Designing a nanobody against an endonuclease domain-containing protein

The surface this nanobody covers on its target, an endonuclease domain-containing protein from Pseudomonadota, is mostly helical. Two stretches of the chain supply hydrophobic side chains mixed with glutamates, and arginines lie nearby on a loop and a strand. All structures and outcomes here are computed rather than measured, so read every effect on binding as a prediction.

Target sequence: MAAPRRARAKRMRREPTEAEKLFWWEIRDRRLEGHKFKRQYLVAGYIADFVCLERKLIIELDGGQHSETTEYDAKRSADLQVHGFRVLRIWNAEIFKNMEGVIDAVLAELGSSSPSPSP

Starting nanobody: QVQLQESGGGLVQAGGSLRLSCAASGGTVSDYLMGWFRQAPGKEREFVAASASDDDFTYYADSVRGRFTISRDNAKNTVYLEMNSLKPEDTAVYYCAALRSKSILLFRRGNADFWGQGTQVTVSS

Co-folded model of the target and the binder:
Amino acid sequence: MAAPRRARAKRMRREPTEAEKLFWWEIRDRRLEGHKFKRQYLVAGYIADFVCLERKLIIELDGGQHSETTEYDAKRSADLQVHGFRVLRIWNAEIFKNMEGVIDAVLAELGSSSPSPSP
Amino acid sequence: QVQLQESGGGLVQAGGSLRLSCAASGGTVSDYLMGWFRQAPGKEREFVAASASDDDFTYYADSVRGRFTISRDNAKNTVYLEMNSLKPEDTAVYYCAALRSKSILLFRRGNADFWGQGTQVTVSS
């Protein structure tokens, strides 16, 4: 409880990254096939970078290129899965050099019916 | 129906600065993703910068980031490109463009609804 509350307050004072700005611009205001996304939104005790509540899809942007955060992300994804959410992680580099592929991947996840378990 | 008119081009020495203006009529710049492209002789037109009023969105091509600044004055229905630390490689005809859909994906690939006539910028050594 305390950590998510503190992280939320910290987020309110932090500027979004360039990757976050670019991605949000493309999906905000139902621009992506009418789906409503929220950014920096509290879901089950975690702050999600982006979430579509209707389709229970969380999108996380990652600035790191190494998997040392993968164990944390796997734990986070498992916890969120208990609440019916799927988590799609996207490297910041893909935002900059292959945004079209990123959007295609997001649309594919949105088109998959309900969220499914992830290992 | 939207008409875009660029101005402010000219000859400048390397390291110098120049400010381009794009005045719009027949539409309101705040309703569009507005931006700048450039085309050097014998090359394809390339994206330079984009701006929208929503969230003060701006986006720059890597080649100009840190040197160019896009801004807008909605009251004057005008968009600006402030170009600093100019290089001979910046020599081109600069075009203003507007896209109603506001997609940065489409815009940076050269998809826009309205284009200006262009203004020449020449940077000498």

Residues are numbered sequentially along each chain, not by an antibody scheme. The binder starts out using two loops, CDR2 and CDR3, and both touch target L22 and W25. CDR2 also pairs with target arginines, while CDR3 reaches target E26, M99 and E100. Each variant changes the current lead, meaning the best binder so far.

Is Y59G likely to harm binding?

Prediction: Yes, it is likely harmful, and the starting design remains the current lead. In CDR2, binder Y59 rests against target L22. Glycine removes the side chain and loosens the backbone, either of which may explain why the variant cannot be placed reliably on the target.

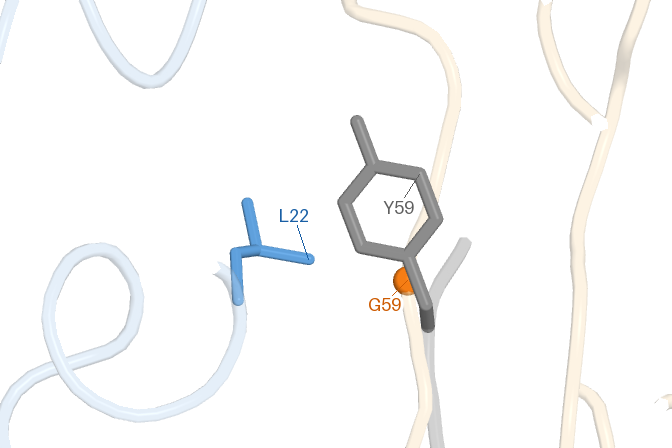
Y59G beside target L22, with the old side chain in gray, the new residue in orange and the target in blue. Only one of the repeated predictions is pictured each time, with dashes for its possible hydrogen bonds; only those that persist from model to model count as bonds in the text.

Is binding worse or better with D54E and I104M together?

Prediction: Better, and both changes carry forward. In CDR2, binder E54 still touches target W25, but gives up a salt bridge to target R31 along with a close approach to the like-charged target D29. In CDR3, methionine keeps isoleucine's packing against target L22 and W25 and its backbone hydrogen bond to target E26. Elsewhere, binder R65 gains a salt bridge to target E18. Less repulsion or a more adaptable hydrophobic side chain could help, but neither change can be credited alone.

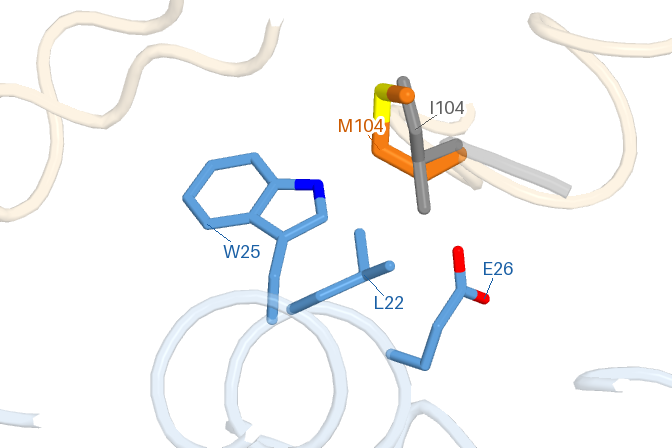
I104M with target L22, W25 and E26.

Would you keep the Y59W variant or drop it?

Prediction: Keep it; modelled binding improves, making it the current lead. Where tyrosine meets only target L22, tryptophan spreads across target E18, L22 and F96. Taken with the glycine result, this suggests that a broad aromatic side chain suits the position, bridging both helical stretches.

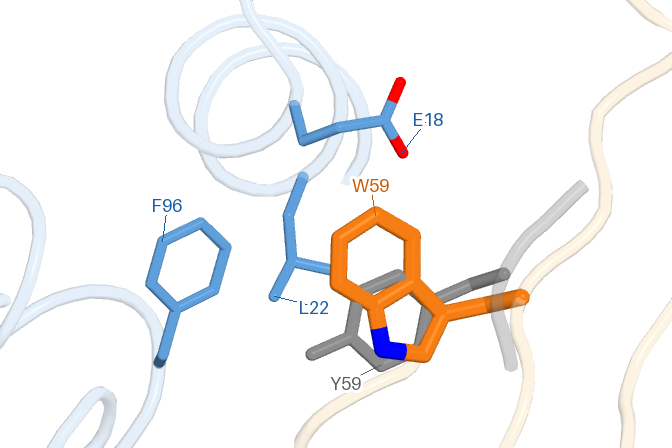
Y59W with target E18, L22 and F96.

Does the nanobody bind better with A52Y, F57Y and R109G?

Prediction: No, it is expected to bind far worse. In the current lead, A52 and F57 of CDR2 lie against target W25, and R109 of CDR3 forms a salt bridge with target E100. The variant has no dependable bound arrangement. Crowding around the tryptophan and loss of the charge pair are both plausible causes.

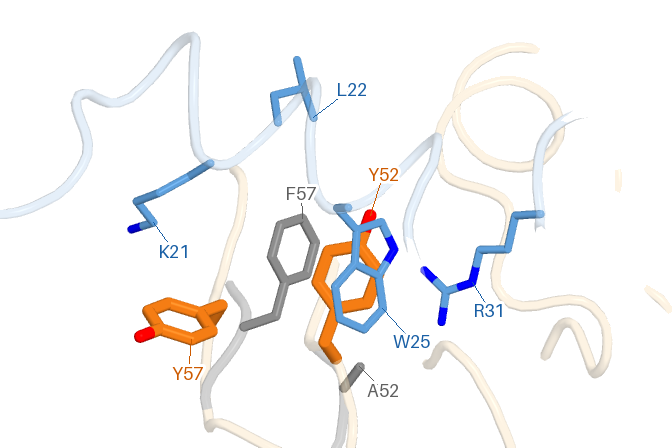
F57Y and A52Y laid onto the earlier design's pose, with target K21, L22, W25 and R31.

Should the pair S103D and R108Q be avoided?

Prediction: Yes, computed binding drops sharply, and the binder's placement becomes uncertain. In the current lead's CDR3, S103 hydrogen-bonds to target E26, while R108 only grazes target L22, I95, F96 and M99. An aspartate beside that glutamate may be repelled, though losing the arginine could also contribute.

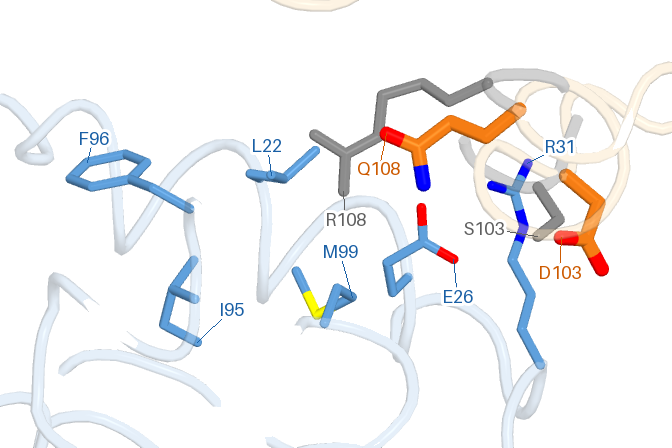
S103D and R108Q with target L22, E26, R31, I95, F96 and M99.

Can a variant with S103D, L105D and R108P out-bind the current lead?

Prediction: No, it falls far short, with no trustworthy fit to the target. Besides altering the same two positions, it replaces binder L105, which nestles against target M99 and E100 and makes a backbone hydrogen bond to target E26. The added acids probably suit these glutamates poorly, and proline may distort CDR3.

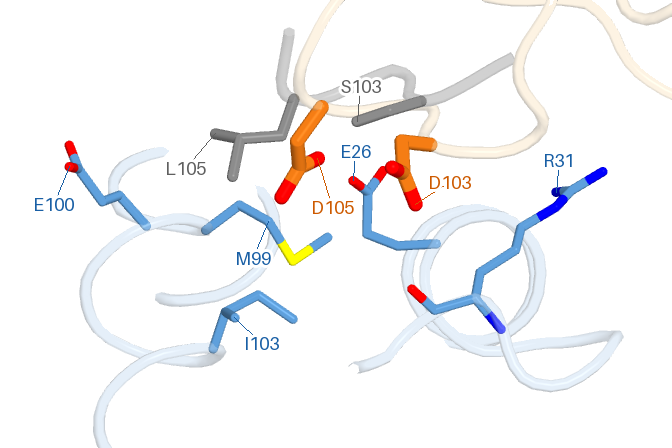
L105D and S103D laid onto the earlier design's pose, with target E26, R31, M99, E100 and I103.

Is R109K likely to harm binding?

Prediction: No, it is likely beneficial, and lysine joins the current lead. Both arginine and lysine form a salt bridge with target E100, so the charge pair survives. The contacts do not explain lysine's advantage.

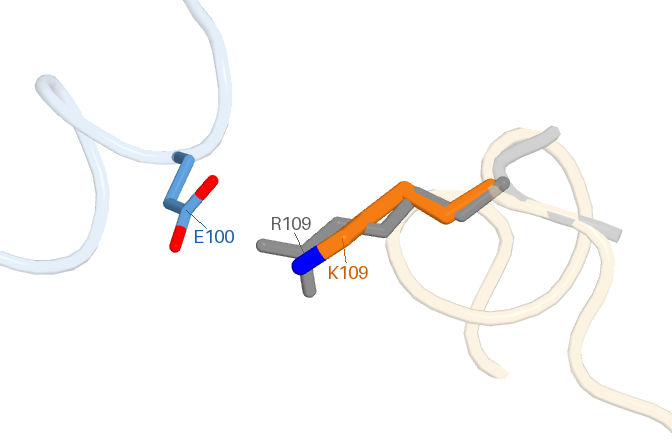
R109K with target E100.

Is binding worse or better with S103K?

Prediction: Far worse, so serine stays. Its hydrogen bond to target E26 disappears, and lysine merely brushes target E26 and R31. A positive charge might seem ideal beside a glutamate, but this spot appears to need a short polar group, and target R31 may repel lysine.

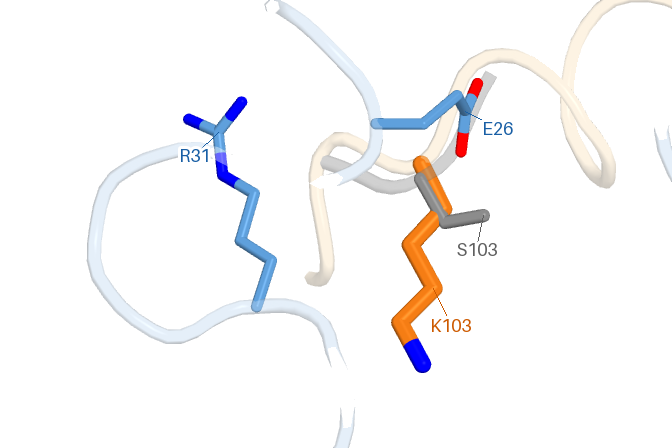
S103K with target E26 and R31.

Would you keep or drop a variant with L105M and N111R?

Prediction: Either way; modelled binding is about the same, and the current lead stays as it is. Methionine reproduces leucine's packing against target M99 and E100 and the backbone hydrogen bond to target E26. Binder position 111, also in CDR3, has no lasting target contact with either side chain.

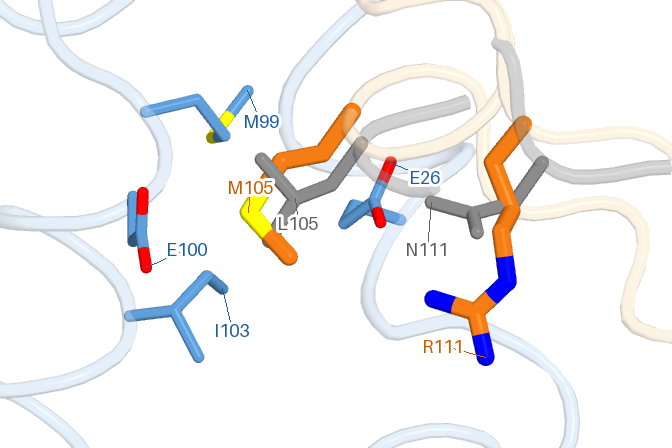
L105M and N111R with target E26, M99, E100 and I103.

Does the nanobody bind better with T58P?

Prediction: No, much worse, and no convincing complex emerges. Binder T58 in CDR2 makes a backbone hydrogen bond to target K21. Proline lacks an amide hydrogen and restricts backbone shape, so it may disturb that bond or shift the aromatic residues on either side.

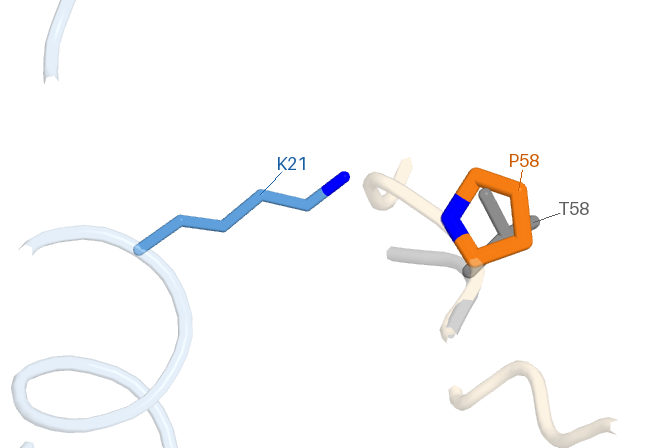
T58P laid onto the earlier design's pose, with target K21.

Should F57L be avoided?

Prediction: Yes, expected binding falls steeply. Binder F57 lies against target K21 and W25, whereas with leucine it is unclear how the nanobody sits. Hydrophobicity alone seems insufficient here, and the flat ring probably offers a surface that branched leucine cannot match.

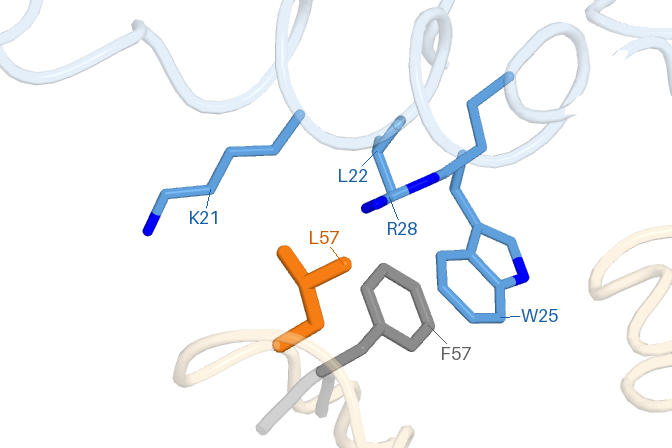
F57L with target K21, L22, W25 and R28.

Can the R108I variant out-bind the current lead?

Prediction: No, it falls short. Binder R108 only skims target L22 and F96, but isoleucine holds no steady contact at all. Binder W59, which in the current lead also touches target K21, loses that contact too. A lightly engaged residue may therefore help position other parts of the interface.

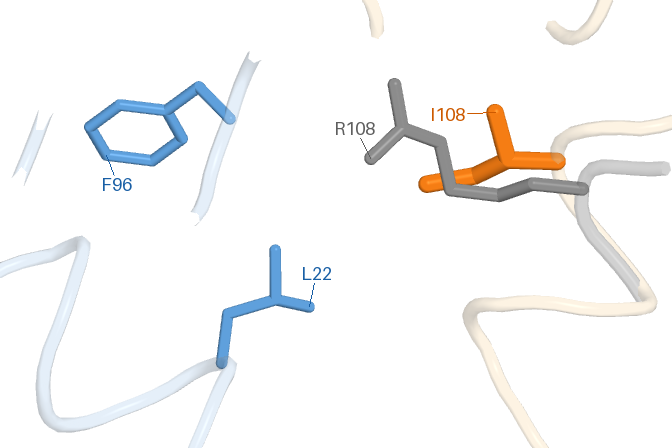
R108I with target L22 and F96.

Is K109H likely to harm binding?

Prediction: Yes, it is likely harmful, so lysine remains. The salt bridge to target E100 vanishes, and histidine finds no stable contact to replace it. Being shorter and mostly uncharged at neutral pH, histidine probably lacks the reach and charge that lysine and arginine share.

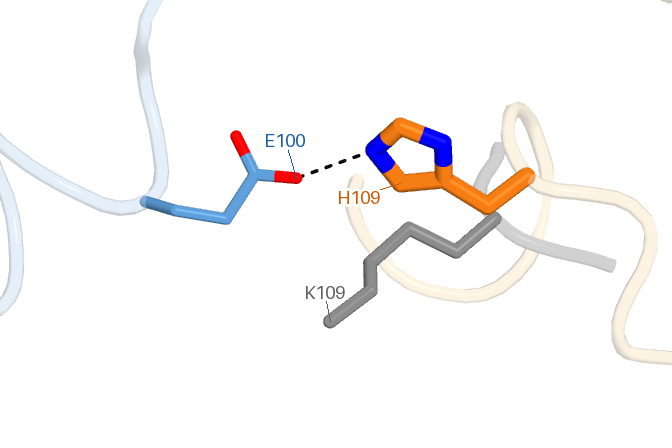
K109H with target E100.

Is binding worse or better with S53T, L105M and A112I?

Prediction: Better, and all three enter the current lead. Binder positions 53 in CDR2 and 112 in CDR3 make no persistent target contact before or after, and M105 retains leucine's contacts with target E26, M99 and E100. The contacts leave the gain unexplained. L105M also appears in the earlier neutral variant, so an effect of the other changes on loop shape is possible, but unproven.

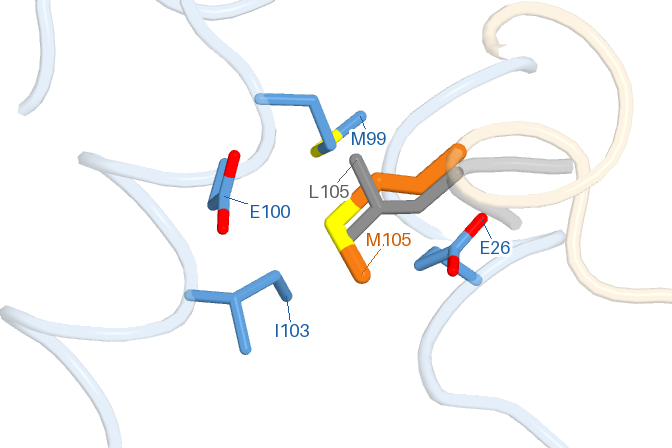
L105M with target E26, M99, E100 and I103.

Would you keep or drop a variant with T58R and W59N?

Prediction: Drop it; computed binding suffers badly, and the variant finds no reliable position. In the current lead, T58 makes its backbone hydrogen bond to target K21, and W59 covers target E18, K21, L22 and F96. Losing the large ring would fit the other results at position 59, although T58R may share responsibility.

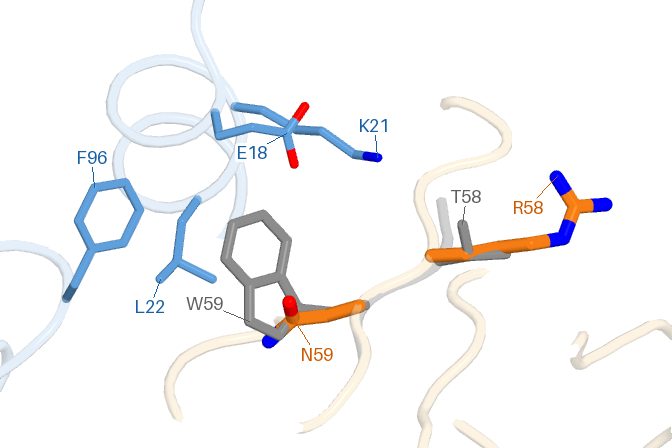
W59N and T58R laid onto the earlier design's pose, with target E18, K21, L22 and F96.

The best design overall carries S53T, D54E, Y59W, I104M, L105M, R109K and A112I. It is predicted to bind far better than the start, with moderate confidence in the modelled interface.

Final nanobody: QVQLQESGGGLVQAGGSLRLSCAASGGTVSDYLMGWFRQAPGKEREFVAASATEDDFTWYADSVRGRFTISRDNAKNTVYLEMNSLKPEDTAVYYCAALRSKSMMLFRKGNIDFWGQGTQVTVSS

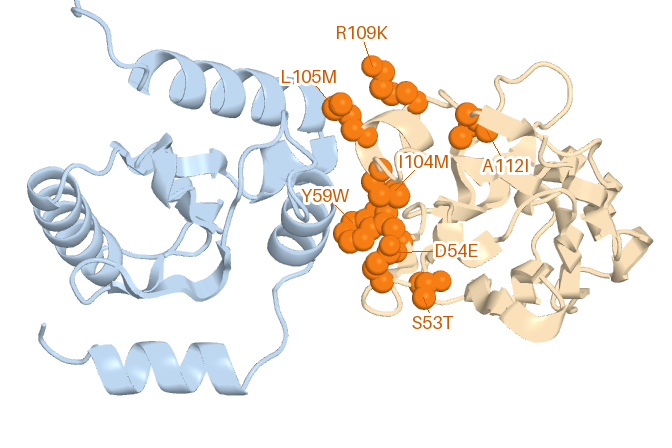
The whole final complex, with the target in pale blue, the binder in pale orange and side chains that differ from the start as orange spheres.

The predictions favor a binder that covers target L22, W25 and F96 with aromatic and hydrophobic groups: phenylalanine at 57, tryptophan at 59 and a side chain such as methionine at 104. Binder A52, E54 and K102 also surround target W25, and either leucine or methionine at 105 suits target M99.

Around this core, the favored design has serine at 103 for target E26, lysine at 109 for target E100 and aspartate at 55 for target R28. It keeps binder T58's backbone bond to target K21, along with binder R108, which hydrogen-bonds to the backbone of target F96 in the final model. The predictions argue against losing the rings at 57 and 59, and against proline at 58, lysine at 103, isoleucine at 108 or histidine at 109. Acids at 103 and 105 and added bulk at 52 also look unfavorable, though that evidence comes only from combined changes.